Designing a minibinder against ferrous iron transport protein A

A proline in a surface loop marks the binding site on bacterial ferrous iron transport protein A, beside strands bearing both hydrophobic and charged side chains. We follow a 78-residue minibinder as it is mutated against this site. Every structure and binding effect here is computed rather than measured, and may be mistaken.

Target sequence: MSLRTRTATQDVSLDQLATGEQARVRDVQGGRTLRTRLATFGFVPGAEVHVWHNMGVGPIIVQVHGTRVALGRGEAARIFVEVINGRRSHEDGEPERAA

Starting binder: PSPLARLFYRKLLELIKGGKEERRKKLEEVKELFEKRLGSSEKVEEVFRIILEFIDNSDDFNAGDARVFFELLMEAAQ

Backbone model:
């Protein structure tokens, strides 16, 4: 269990979420270039994200707007989110959209 | 893991060395070999797109990156 937190209503950075957690983007910090790149992937305030893969090392795979993207850990640490639920994985609840 | 899976893991580790252009070329070769040996699918294509996009947007590529992408490829191929 390399990830620390998956509860509370506080904002945490995206890299701290575990595989299967869902969250809503609250803020994205960084310079203009980084914010623009992340916005192009859909990381804007209000967006819902689903963590598909986070091993604690290496990129974090997240789904946003129905598309999966890989974020470096530095980028993910700049995306502040509110956790919606812990471990509501892709298993049920909502079907995964086909690409 | 199978001998073929170990081969692909080693191929991804080779991306650690070199710059972005070398990584892109090597990834293309890995993709061609992967499709030849294990077939193509929408899931596999998506993973290779994700890897390529990561290479284009990152300054480096390390062993943790290779491990994560290896796991994604193996999952997509099942």
């Amino acid at each position: 269990m390399s990830l620390r937190t998956r509860t509370a209503t506080q904002d945490v950075s995206l890299d701290q979420l575990a595989t299967g957690e869902q969250a809503r983007v609250r803020d994205v910090q960084g310079g203009r270039t980084l914010r623009t790149r992340l916005a192009t992937f859909g990381f804007v305030p209000g967006a819902e994200v689903h963590v598909w893969h986070n091993m604690g090392v290496g990129p974090i795979i997240v789904q946003v707007h129905g598309t999966r993207v890989a974020l470096g850990r530095g980028e993910a640490a700049r995306i502040f989110v509110e956790v919606i639920n812990g471990r509501r994985s892709h298993e049920d609840g909502e079907p995964e959209r086909a690409a | 893991p199978s001998p073929l899976a170990r081969l692909f893991y080693r191929k991804l580790l080779e991306l650690i060395k070199g710059g972005k252009e070398e990584r892109r070329k090597k990834l293309e070769e890995v993709k061609e070999l992967f499709e030849k040996r294990l077939g193509s699918s929408e899931k596999v294509e998506e993973v290779f797109r994700i890897i390529l996009e990561f290479i284009d947007n990152s300054d480096d590529f390390n062993a943790g990156d290779a491990r994560v992408f290896f796991e994604l490829l193996m999952e997509a191929a099942q």

The binder docks through helix 3, which contacts target R37, R68 and A70, and helix 4, which covers the target loop around M55 and P59 and the neighboring strands. Each round mutates the template, meaning the best binder so far, and is judged against it.

Round 1 makes L72→H in helix 4, where the leucine rests on target strand residues H53 and I61. When this is modeled, the complex is greatly destabilized, and the template stays. No reliable pose emerges, probably because a polar ring is a poor partner for the target's isoleucine.

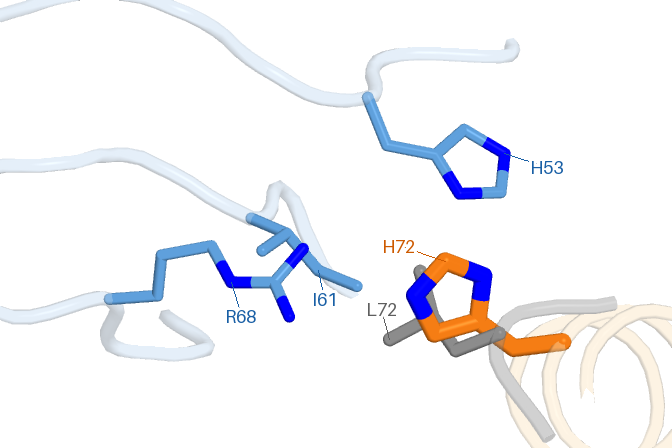
L72→H near target H53, I61 and R68, with the old side chain gray, the new one orange and target residues blue. Here and below, any dashes link polar atoms that lie close in one sampled model; the description keeps to bonds found in a majority of the models.

Round 2 tries E71→S in helix 4, shortening a glutamate that lies against target M55. Once it is introduced, the design is predicted to be a much weaker binder, so E71 remains. Serine only grazes target H53, suggesting that it is too short to cover the methionine.

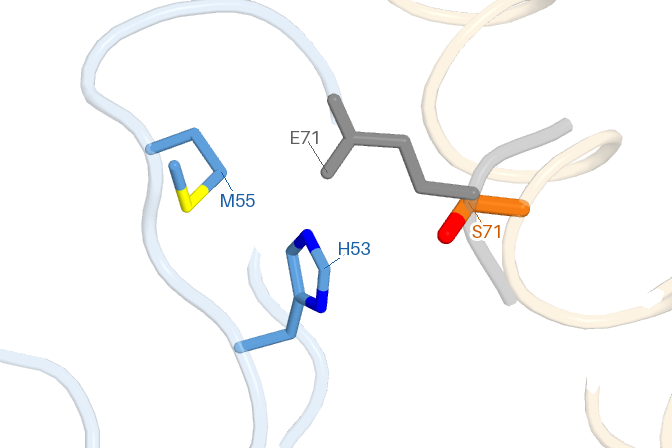
E71→S beside target H53 and M55.

Round 3 combines R49→S, V68→I and F69→L. In helix 3, R49 hydrogen-bonds to the backbone of target R68. In helix 4, V68 touches target M55, G58, P59 and I61, and F69 touches target P59 and A70. Introducing the set is expected to lower binding sharply, and it is dropped. The variant cannot be placed with confidence. A lost hydrogen bond or altered packing could be responsible, but no mutation can be singled out.

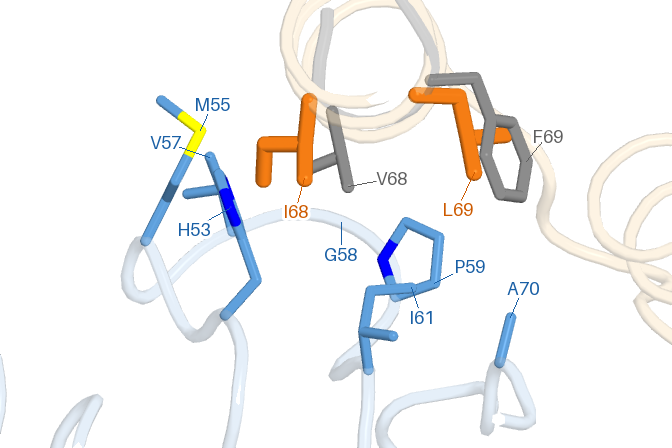
V68→I and F69→L, laid onto the earlier pose, near target M55, G58, P59, I61 and A70.

Round 4 makes I50→V in helix 3, where isoleucine meets target strand residues R68 and A70. The modeled complex is destabilized, and I50 stays. Valine keeps both partners, so the contacts alone do not explain the loss, though a smaller side chain may fit less snugly.

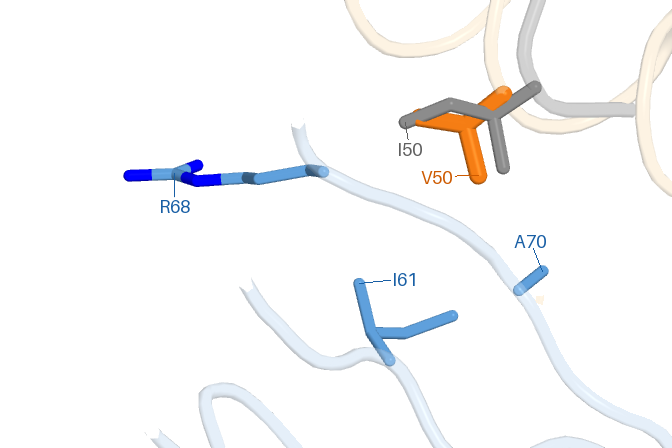
I50→V with target I61, R68 and A70.

Round 5 tries D65→E, lengthening a helix 4 residue that sits against target P59. With it, the design is predicted to bind far more weakly and is set aside. It has no dependable pose. Since the charge is unchanged, the extra length is the likely problem.

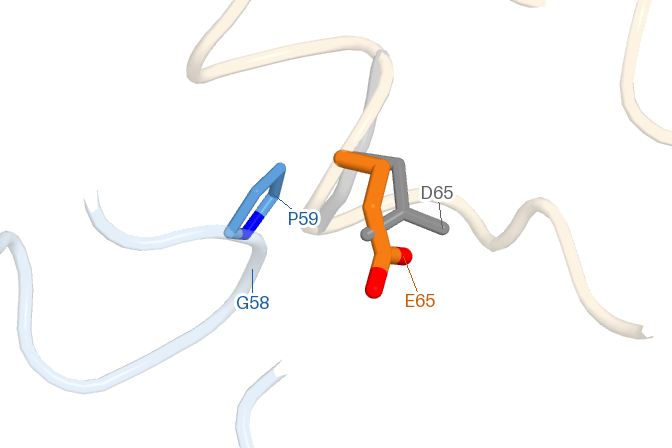
D65→E, laid onto the earlier pose, beside target G58 and P59.

Round 6 makes E53→Q in helix 3, where glutamate just brushes target F41 and V69. Introducing it is expected to raise binding, and the variant becomes the template. Glutamine settles against both residues and hydrogen-bonds to the backbone of target A70. Its neutral amide can donate a hydrogen bond, as a carboxylate cannot, and probably suits these hydrophobic neighbors better. Elsewhere, binder F54 reaches target G72 and binder N57 gains a backbone hydrogen bond to target R37, while binder I50 loses target R68.

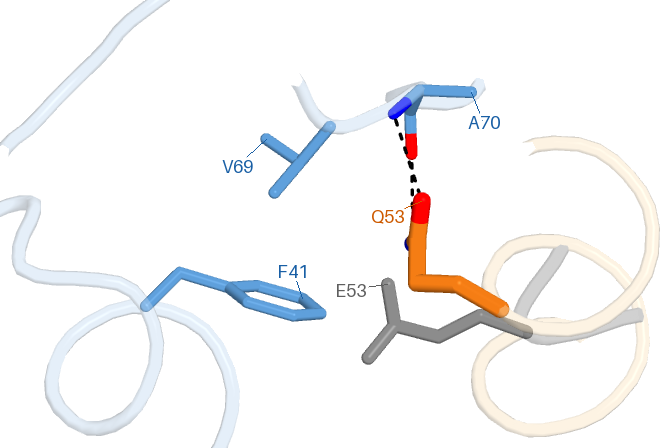
E53→Q with target F41, V69 and A70.

Round 7 reverses a charge with E75→K, at a helix 4 position that grazes target H53. When this is modeled, the complex is stabilized, so K75 joins the template. Lysine makes no lasting contact. Binder L72 picks up target W52, while binder F54 loses target L71 and G72, and the backbone bond from binder N57 to target R37 disappears. These shifts do not readily explain the gain, which might be electrostatic.

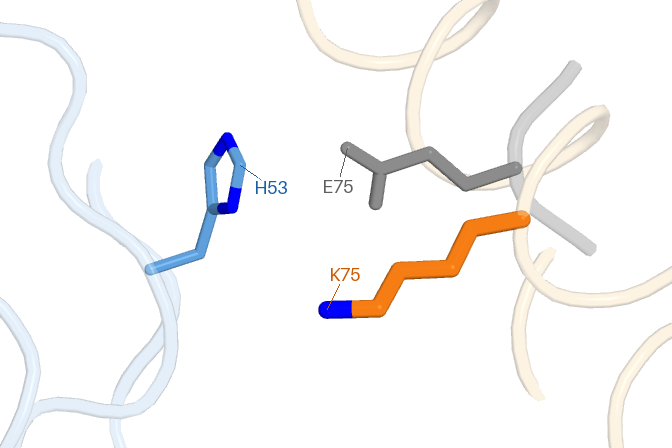
E75→K near target H53.

Round 8 combines F54→V and N57→D in helix 3 with D65→A in helix 4. F54 covers target P59 and A70, N57 meets target helix residues R37 and F41, and D65 touches target P59. The result is predicted to be a much weaker binder and is discarded. No convincing pose is found. Removing the ring or placing a charge beside target F41 could each hurt, but the three effects cannot be separated.

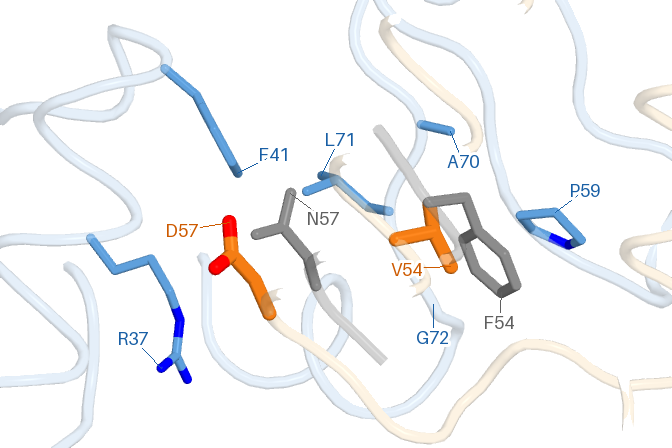
F54→V and N57→D with target R37, F41, P59 and A70.

Round 9 tries E46→Y in helix 3, replacing the salt-bridge partner of target R68. Introducing it is expected to lower binding greatly, so E46 stays. The model finds no settled arrangement, presumably because neutral tyrosine cannot replace the charge pairing.

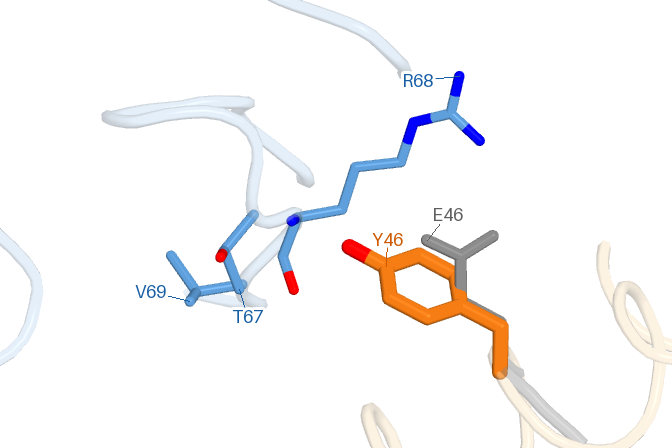
E46→Y, laid onto the earlier pose, near target T67, R68 and V69.

Round 10 returns to the glutamate on target M55 with E71→Y. The modeled complex is about as stable as before, and the template is unchanged. Tyrosine keeps the methionine contact. Binder E46 and R49 gain contacts with target R68, and binder L72 loses target W52. Taken with the serine result, this suggests that reaching target M55 matters more than carrying a charge.

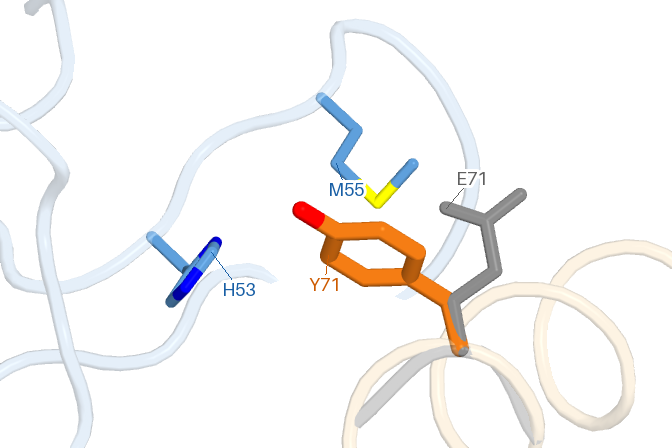
E71→Y beside target H53 and M55, with the old binder laid onto the new pose.

Round 11 combines F54→Y, G64→Y and D65→S. F54 lies on target P59 and A70, G64 in helix 4 skims target G58 and P59, and D65 touches that same proline. Once these are introduced, the design is predicted to be a tighter binder, and all three enter the template. Y54 keeps its partners and adds target L71, Y64 rests on target V57, and S65 still meets the proline. Broader aromatic coverage may explain the gain, though the credit belongs to the set.

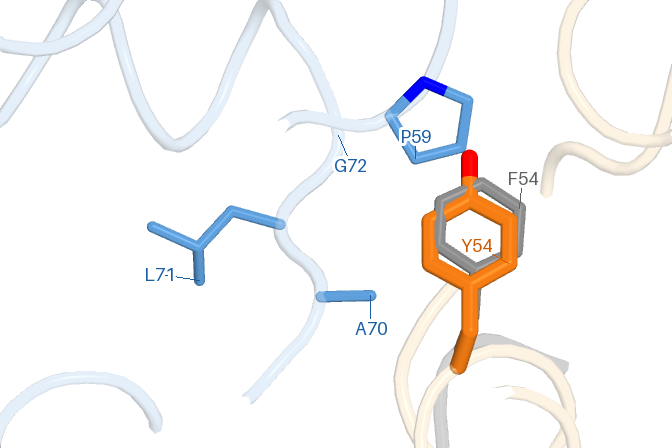
F54→Y with target P59, A70, L71 and G72.

Round 12 makes N57→T, R67→L and V68→T. N57 contacts target R37 and F41 and again has its backbone hydrogen bond to that arginine. In helix 4, R67 touches target M55, and V68 touches target M55, G58 and P59. Introducing the trio is expected to lower binding steeply, and the template stands. No trustworthy pose results. A hydroxyl in valine's hydrophobic spot may contribute, but so may either of the other mutations.

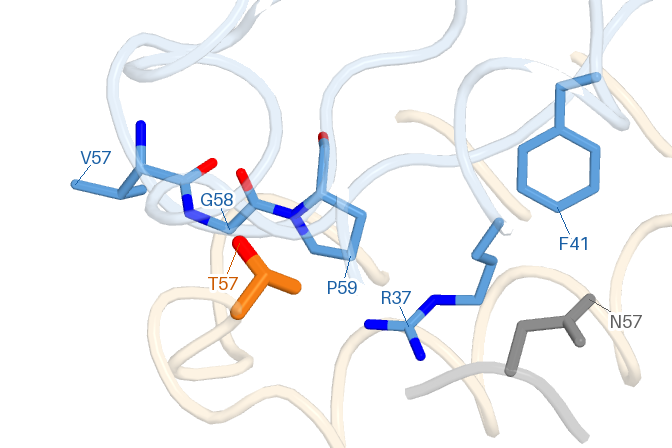
N57→T, laid onto the earlier pose, near target R37, F41 and P59.

Round 13 tries Q53→Y, replacing the glutamine that meets target F41 and V69 and bonds to the backbone of target A70. When this is modeled, the complex is strongly destabilized, so Q53 remains. Tyrosine touches all three residues but lacks the hydrogen bond. Binder N57 also loses target F41 while gaining a hydrogen bond to target R37. As the comparison with glutamate suggests too, this position seems to need the amide's bond to the backbone.

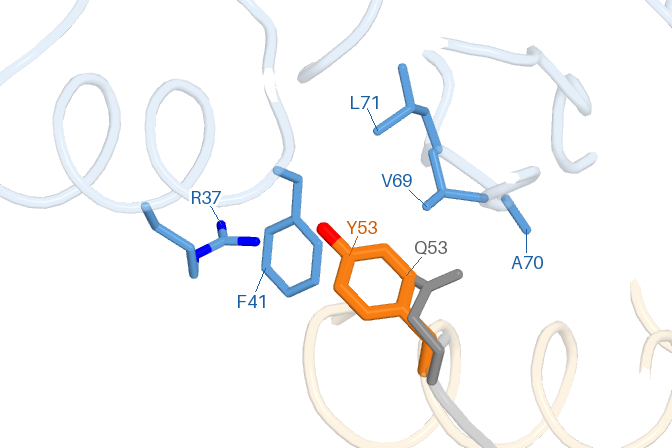
Q53→Y with target R37, F41, V69 and A70.

Round 14 makes S58→H in a binder loop, where serine has no consistent target contact. The design is predicted to bind neither more tightly nor more weakly, and the mutation is not kept. Histidine hydrogen-bonds to the backbone of target G72, and both bonds to and leans on target E75. These contacts may only repay the cost of displacing water and ordering a loop.

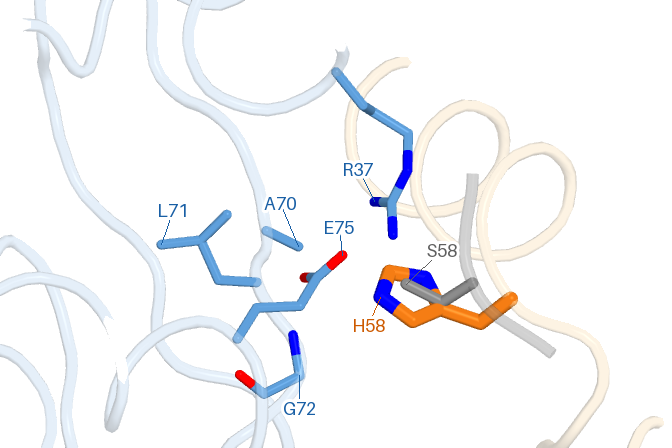
S58→H near target L71, G72 and E75.

Round 15 tests N57→T alone, at the position contacting target R37 and F41. Introducing it is expected to lower binding severely, and N57 stays. The binder has no reliable placement, perhaps because branched threonine suits the helix and its target neighbors less well. This mutation could by itself account for round 12, leaving the other two mutations there unjudged.

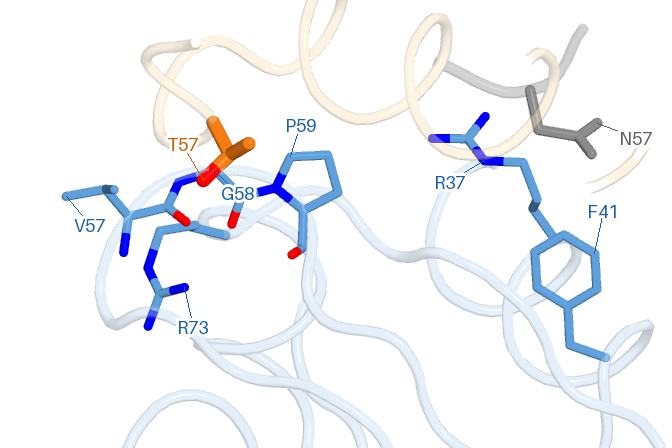
N57→T, laid onto the earlier pose, with target R37, F41 and R73.

Round 16 combines Y54→W, V68→I and E71→R. Y54 covers target P59, A70 and L71, V68 meets target M55, G58 and P59, and E71 now only brushes target H53 and M55. The modeled complex is greatly destabilized, and the template holds. W54 adds target G72, I68 trades target G58 for H53, and R71 scarcely reaches target M55. The larger side chains may disturb the fit, but the contacts identify no clear cause.

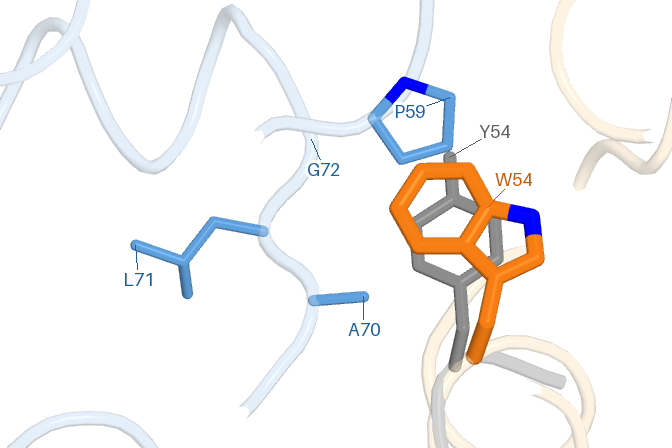
Y54→W with target P59, A70, L71 and G72.

The best design is the template from round 11, which carries E53→Q, F54→Y, G64→Y, D65→S and E75→K. It is predicted to bind far better than the starting binder, with a confidently modeled interface.

Final binder: PSPLARLFYRKLLELIKGGKEERRKKLEEVKELFEKRLGSSEKVEEVFRIILQYIDNSDDFNAYSARVFFELLMKAAQ

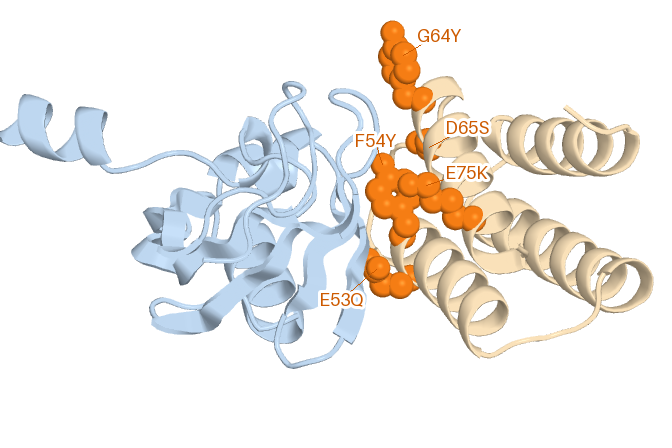
The final complex, with the target pale blue, the binder pale orange and side chains that differ from the start as orange spheres.

Along binder helix 3, the predictions favor an acid at 46 to pair with target R68, isoleucine at 50 against the target strands, glutamine at 53 to bond to the backbone of target A70, and asparagine at 57 beside target R37 and F41. Around the target's proline loop, they favor binder tyrosines at 54 and 64 with a small serine at 65, supported only as a group. Along helix 4, they favor a side chain at 71 that can reach target M55 and hydrophobic leucine at 72 against target H53 and I61. Lysine is preferred to glutamate at binder position 75, despite making no stable contact. Binder V68 and F69 complete the cover over target P59, though neither is tested alone.

The predictions argue against removing the binder's charge at 46, shortening 50 or 71, lengthening the acid at 65, or placing tyrosine at 53, threonine at 57 or histidine at 72. Extra contacts alone do not ensure tighter predicted binding, as this surface appears to reward side chains matched in both size and polarity.